The starting design is a 93-residue helical minibinder aimed at sarcosine oxidase subunit gamma from Rhodobacterales.

Target: MSEQISVVAGRSYSGFSTVTECGLAGMVTLRGDLSSPEIAAAVLAATGCAVPGQRRRVVAGDWSASWMSPDELLLTGPYEAAPGVVDRLTVALAGQHALAVDVSDARASFRVAGPKAAQVLMKLAPVDFAALEGDELRRTRLGQIAAALWQSGPEEYSLVCFRSVASYAFGVLENAARPGSELFAG

Starting binder: GSFFDDEEFIEALSEDDEELVSSDEYFDEEDEKEIKAWYKLKRALERKGYDLSVNNKTAYELLFKAFKEISKVILELSDEEIDEAVEEFEKSL

Co-folded model of the target and the binder:
């Protein structure tokens, strides 16, 4: 029985774009009515983030908040800070229909980077990457699995999925990034 | 649990299942339409003989072109209309 290294070290593949399985990040799911003023106040106090609108994400300092559904917010930040955010949200929302859960060890994150990074993703996800807005978060399919994705830089996209399917996710990204499979090359 | 049962996080994974297999996975209405459009286009390409299980550059270029051009209206088109559109896009590659 060997150590689980992929979570700690991350994997990387250098194809026509670089695919990186990121190390652990702090991730907190907050379930509740996202239109609630009490939830907005608690999230702001715990993370500095406003609650984003439908299909949006916001960034404030080291934290980001991603709208996942009318009753689910994903908060992402430093790994070591996630338990404290859960504690603050739990205290602030005591007595409300809300639940904060530290899911840092239950999610996997990926980055796809390079001048042709979008060409990797357009093989796998039903998203028009040319029309993707800078504050847009997209819940979609990555091949056969659910994922959330966004543009994290001019030539970089980030993805989050369940950790249980991380090996599948890395495999489809790796295959899509193989040299010579660039789209639109003559 | 209660309203937020942990069992709702269990996701089903199947490479052969093109439909959503998770019991409570949420997709925004617009995202769901895009996913459905994607499946309709994949079926149309398979009808033309493309194998989308491999990293086939031509197949993906056609899929992307078709998705960009007709994804917003495809759910209102017949399979025949989709096949015609895909054939025209294929000729332009």
């Amino acid at each position: 029985m060997s150590e689980q290294i992929s979570v700690v070290a991350g994997r990387s593949y250098s194809g026509f774009s670089t695919v990186t399985e990121c190390g652990l990040a702090g991730m907190v799911t907050l379930r509740g009515d996202l239109s609630s003023p009490e939830i907005a106040a608690a999230v702001l106090a715990a993370t500095g983030c406003a609650v984003p609108g439908q299909r949006r994400r916001v960034v404030a300092g080291d934290w980001s908040a991603s709208w996942m559904s009318p009753d689910e917010l994903l908060l992402t930040g430093p790994y070591e800070a996630a338990p404290g955010v859960v504690d603050r949200l739990t205290v602030a929302l005591a007595g409300q229909h809300a639940l904060a859960v530290d899911v840092s060890d239950a999610r996997a994150s990926f980055r796809v980077a390079g001048p042709k990074a979008a060409q990797v993703l357009m093989k796998l996800a039903p998203v028009d990457f040319a029309a993707l807005e800078g504050d847009e978060l997209r819940r979609t399919r990555l091949g056969q699995i659910a994922a959330a994705l966004w543009q994290s830089g001019p030539e970089e996209y980030s993805l989050v999925c369940f950790r249980s399917v991380a090996s599948y996710a890395f495999g489809v990204l790796e295959n899509a990034a193989r040299p010579g499979s660039e789209l639109f090359a003559g | 649990g209660s309203f937020f049962d942990d069992e709702e996080f269990i996701e089903a994974l199947s490479e052969d299942d093109e439909e959503l297999v998770s019991s409570d996975e949420y997709f925004d209405e617009e995202d769901e339409k895009e996913i459905k459009a994607w499946y309709k286009l994949k079926r149309a390409l398979e009808r033309k003989g493309y194998d989308l299980s491999v990293n086939n550059k031509t197949a993906y270029e056609l899929l992307f072109k078709a998705f960009k051009e007709i994804s917003k209206v495809i759910l209102e088109l017949s399979d025949e209309e989709i096949d015609e559109a895909v054939e025209e896009f294929e000729k332009s590659l």

The binder's helix 3 and the preceding loop bring acidic side chains to target R55 and R138, while binder I35 and W38 rest against target R141 and P126, respectively. Binder N55 hydrogen-bonds to target K123, N175 and S181, and helix 4 lies along target M122 and F184. All structures and outcomes here are computed, and only experiments could confirm them. Every change is made in the binder.

## Trial 1: E61R

Problem: What happens when E61R reverses a charge in helix 4?

Solution: The variant scores above the start and becomes the current lead. Glutamate lay against target L183 and F184, hydrogen-bonding to the F184 backbone; arginine bonds to the L183 backbone instead. The binder shifts, trading some hydrogen bonds elsewhere for contacts between its V54 and target K123 and N175. A positive charge may suit the neighbourhood of target E182, although no salt bridge appears.

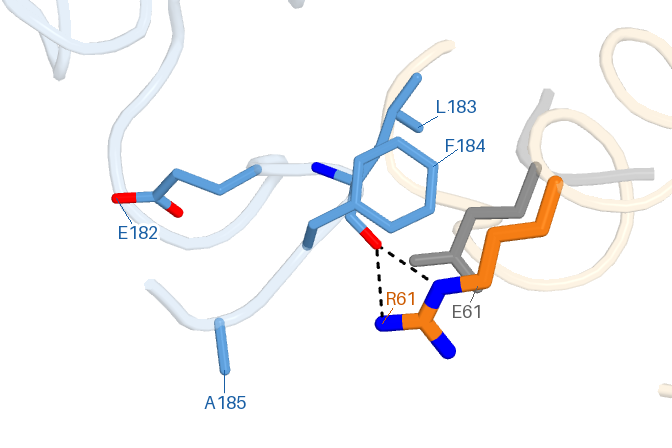
E61R beside target E182, L183 and F184, with the old side chain gray, the new one orange and the target's residues blue. Throughout, dashed lines are the polar contacts of just the one model drawn; some don't hold up in repeat predictions, and the text doesn't count them.

## Trial 2: E25R/I35L

Problem: How does E25R/I35L, in the loop and helix 3, compare with the current lead?

Solution: It ranks worse. Leucine keeps target P126 and R141 but loses T140, and arginine gives up glutamate's faint contact with target R139. Like-charge repulsion or a poorer fit could be responsible.

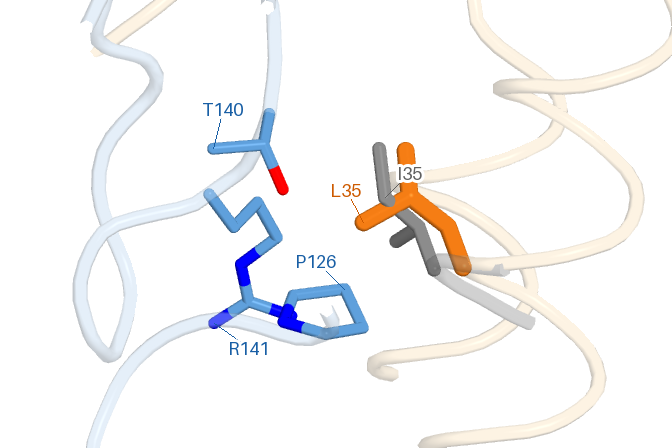
I35L with target P126, T140 and R141.

## Trial 3: D24A/D28E/R61G/F67S

Problem: D24A/D28E/R61G/F67S alters two loop acids and shrinks two helix 4 residues. What follows?

Solution: These changes are predicted to diminish binding sharply. Binder E28 still hydrogen-bonds to target Q54 but lacks aspartate's salt bridge to target R55. Glycine loses the bond to target L183, serine abandons target P126 and V127, and alanine adds only glancing contact. The losses probably add up.

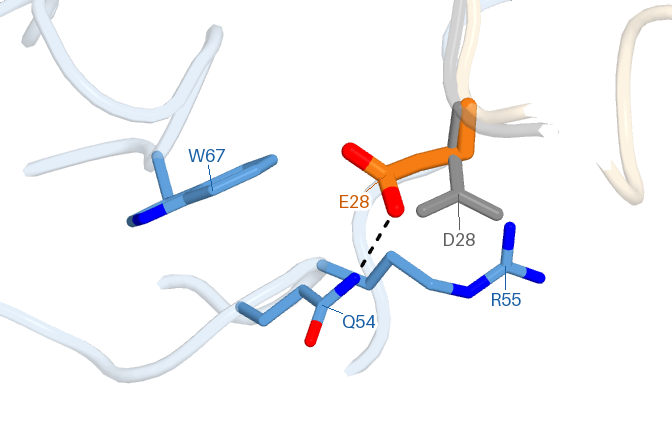
D28E with target Q54, R55 and W67.

## Trial 4: D16M/V21I/I35P/R61W

Problem: What does D16M/V21I/I35P/R61W do, spread across a loop and three helices?

Solution: It scores far below the current lead, and no reliable placement emerges. Binder positions 16 and 21 had no stable target contacts, whereas 35 and 61 did. Proline may disrupt helix 3 and tryptophan may crowd target L183, but neither is tested alone.

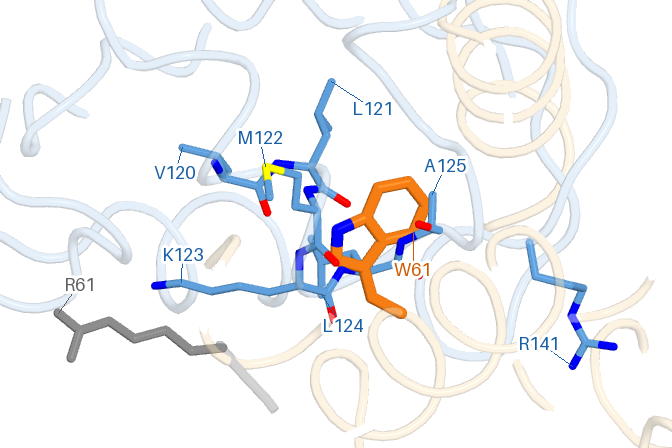
R61W, with the variant laid onto the earlier design's pose, shown with target V120 through A125 and R141.

## Trial 5: I35V

Problem: I35V removes one carbon from a helix 3 side chain. Does that matter?

Solution: The change is expected to hurt. Isoleucine spans target P126, T140 and R141, while valine reaches only R141 in a shifted pose. This spot seems to favor isoleucine's length and shape.

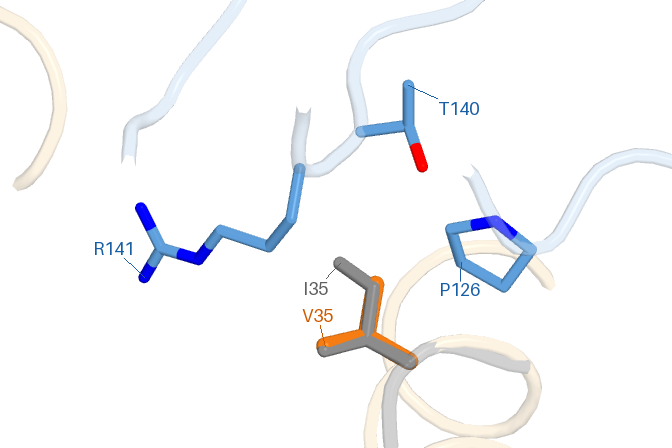
I35V with target P126, T140 and R141.

## Trial 6: F4Y

Problem: What comes of adding a hydroxyl near the N-terminus with F4Y?

Solution: The variant ranks about level, so the current lead stays. Neither ring holds a contact with the target. The pose moves and binder E25 gains a salt bridge to target R141, without evident benefit.

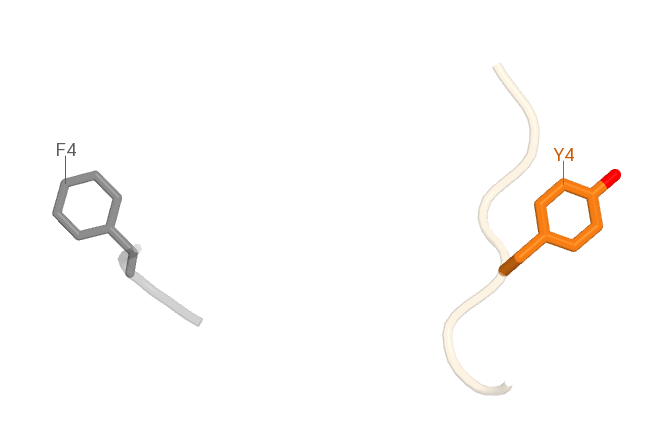
F4Y, with the old binder laid onto the new pose and no target residue close enough to draw.

## Trial 7: S2G/F3Y/F27Y/F64E

Problem: How does S2G/F3Y/F27Y/F64E fare, changing the N-terminus, the loop before helix 3, and helix 4?

Solution: It ranks far better and becomes the current lead. Binder positions 2 and 3 stay off the interface, and Y27 rests on target R139 and T140 as phenylalanine did. Binder E64 keeps target M122 and adds F184, despite approaching the like-charged target D128. As the pose shifts, binder W38 gains target L124 and binder I35 loses target T140. These modest differences do not explain so large a gain.

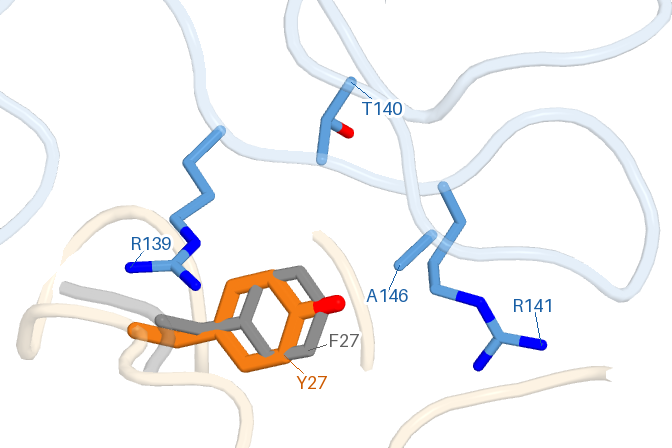
F27Y with target R139, T140, R141 and A146.

## Trial 8: E25K/I35K/N55T/K68R

Problem: What is the effect of E25K/I35K/N55T/K68R, in two loops and helices 3 and 4?

Solution: The set is expected to hurt badly, and the model finds no dependable pose. Binder E25 had paired with target R139 and binder I35 lay against target R141, so both lysines plausibly meet repulsion. Threonine may also miss the hydrogen bonds of binder N55.

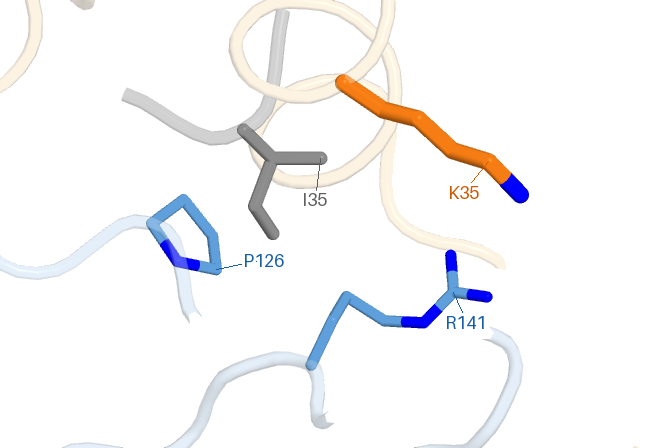
I35K, with the variant laid onto the earlier design's pose, beside target P126 and R141.

## Trial 9: E25L/E64K

Problem: E25L/E64K replaces one acid in the loop and another in helix 4. How does it rank?

Solution: It ranks far worse. Leucine touches target A146 and F162 but forfeits the salt bridge to target R139, and binder E30 loses its bridge to target R55. Lysine keeps target M122 and F184 and ends the like-charge pairing with target D128, yet any relief appears outweighed.

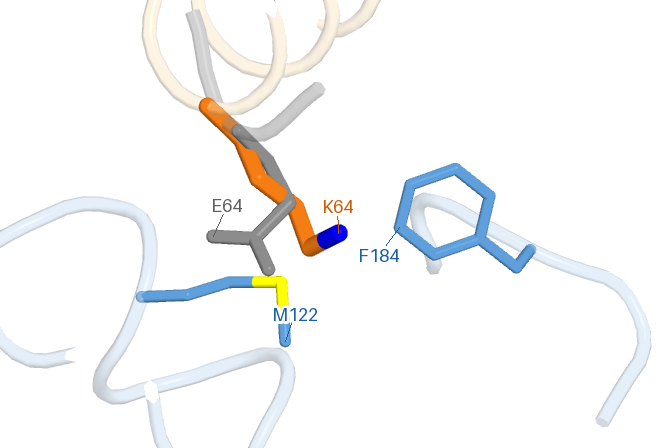
E64K with target M122 and F184.

## Trial 10: L13F/V21I/E30D/E64M

Problem: Where does one change in each helix, L13F/V21I/E30D/E64M, leave the design?

Solution: It scores far below the current lead. Methionine holds target M122 but loses F184, and the shorter aspartate keeps its salt bridge to target R55 without lying against it. Binder positions 13 and 21 make little or no contact either way, while binder E25 loses its bridge to target R139. No single cause stands out.

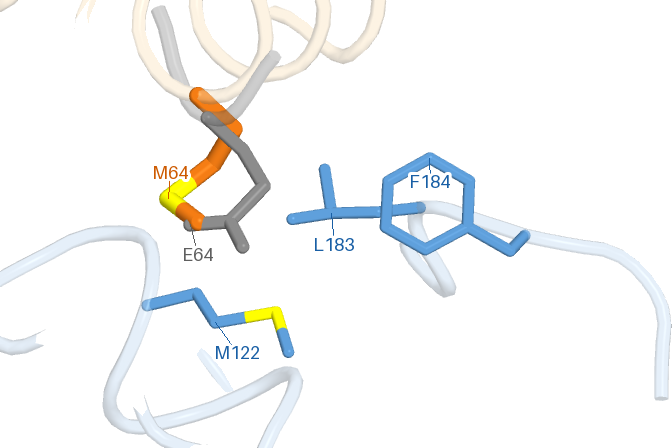
E64M with target M122, L183 and F184.

## Trial 11: N55V

Problem: What if N55V puts a nonpolar residue in the loop before helix 4?

Solution: This change is predicted to diminish binding greatly. Asparagine hydrogen-bonded to target K123, S181 and the N175 backbone; valine only grazes target N175 and R178. Binder E30 also loses its salt bridge to target R55. The site appears to need a side chain that can engage polar partners.

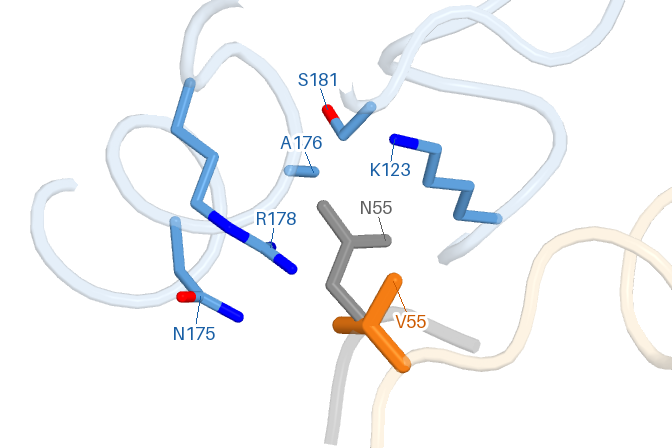
N55V with target K123, N175, R178 and S181.

## Trial 12: E34Q/N55E

Problem: E34Q/N55E removes an acid from helix 3 and adds one before helix 4. What results?

Solution: The pair is predicted to boost binding and becomes the current lead. Glutamine turns the salt bridge with target R138 into a hydrogen bond. Binder E55 exchanges asparagine's hydrogen bonds for a salt bridge to target R178, which may supply the polar attachment valine lacked. The credit cannot be divided between the two changes.

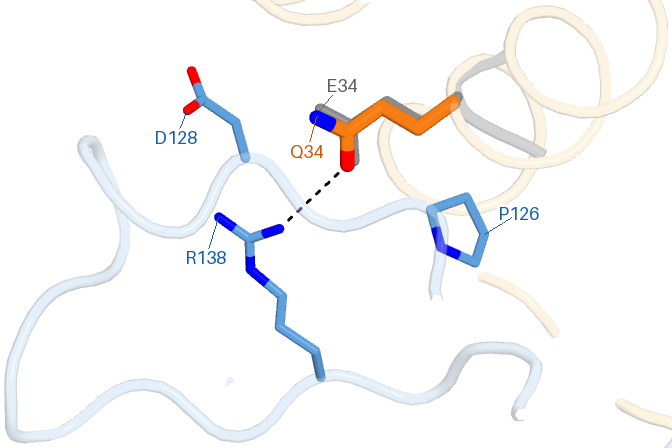
E34Q with target P126, D128 and R138.

## Trial 13: F4E/R61Q

Problem: How does the design respond to F4E/R61Q, at the N-terminus and in helix 4?

Solution: It ranks far worse. Glutamine preserves the bond to the target L183 backbone and the contact with F184, and binder position 4 remains off the interface. The binder shifts, losing contacts including its E30 bridge to target R55 while gaining others. Arginine's charge may matter, but the contacts offer no clear explanation.

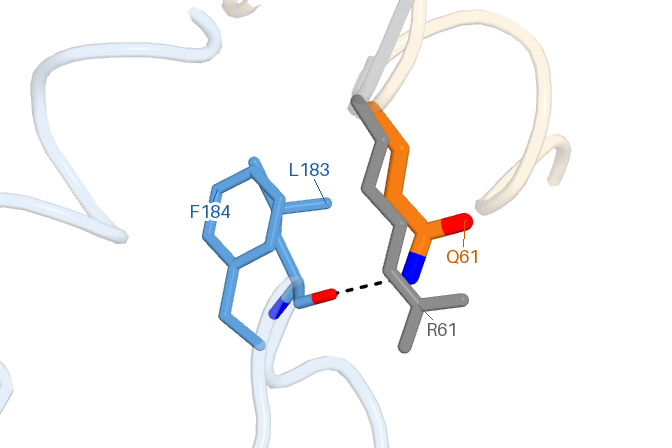
R61Q with target L183 and F184.

## Trial 14: L20F/E25R/K57Q/F67L

Problem: What does L20F/E25R/K57Q/F67L bring to helix 2, the following loop and helix 4?

Solution: The combination is expected to hurt considerably. Binder positions 20 and 25 both let go of target R141, losing a packing contact and a salt bridge. Leucine at 67 no longer reaches target D128. Glutamine adds a bond to the target E182 backbone, but removes a positive charge beside that acid. Any of these could contribute.

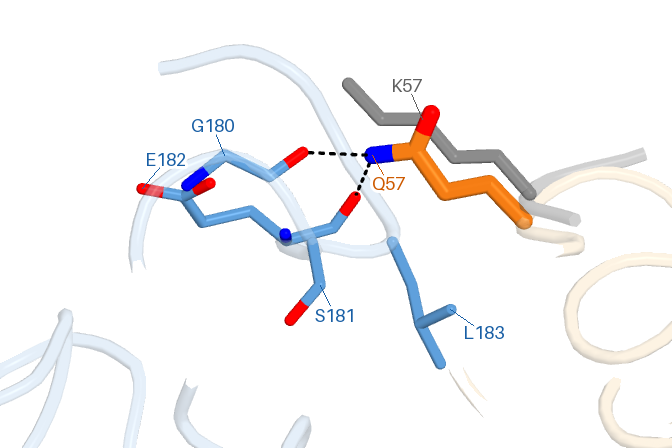
K57Q with target G180, S181, E182 and L183.

## Trial 15: G2A/F67W

Problem: G2A/F67W enlarges an N-terminal residue and a helix 4 ring. Which way does the ranking go?

Solution: The variant scores below the current lead. Binder position 2 still has no lasting contact. Tryptophan keeps target P126 and V127 and adds a bond to the V127 backbone, but leaves target D128, while binder K57 slips off target E182. The larger ring may nudge helix 4 out of place.

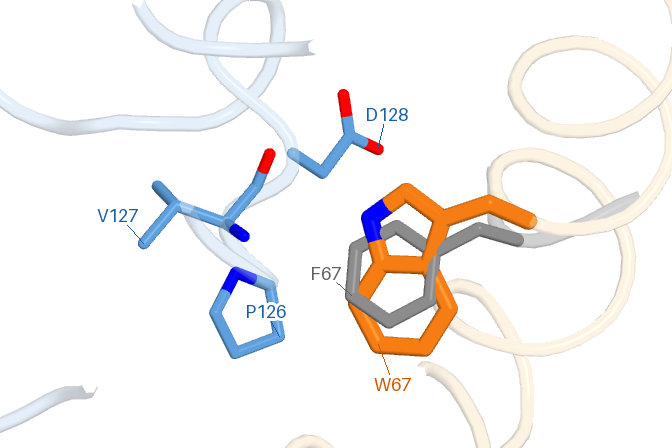
F67W with target P126, V127 and D128.

## What the target favors

The best design comes from trial 12 and carries S2G/F3Y/F27Y/E34Q/N55E/E61R/F64E. It ranks far better than the start, with a confidently predicted interface.

Final binder: GGYFDDEEFIEALSEDDEELVSSDEYYDEEDEKQIKAWYKLKRALERKGYDLSVENKTAYRLLEKAFKEISKVILELSDEEIDEAVEEFEKSL

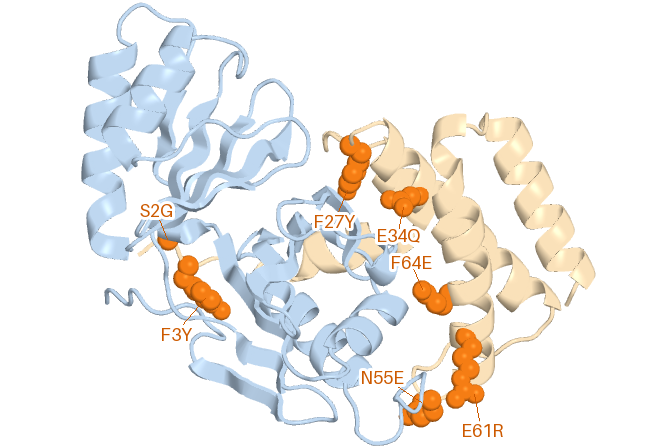
The final complex, with the target pale blue, the binder pale orange and side chains that differ from the start as orange spheres.

The predictions favor acids facing the target's arginines: binder E25 near target R139 and R141, and binder D28, E30 and D31 around target R55. Binder position 55 seems to need a polar partner, with glutamate pairing with target R178. Arginine beats glutamate at binder position 61, beside target L183.

The modelled packing rests on binder I35, W38 and F67 around target P126, with binder Y26 against target W67 and P70, and binder Y27 against target R139 and T140. Binder E64 is retained beside target M122 despite the nearby acid.

The clearest things to avoid, each tested alone, are valine at binder positions 35 and 55. Combined changes also argue, less directly, against positive charge at binder position 25, proline or lysine at 35, and replacing binder R61 or F67.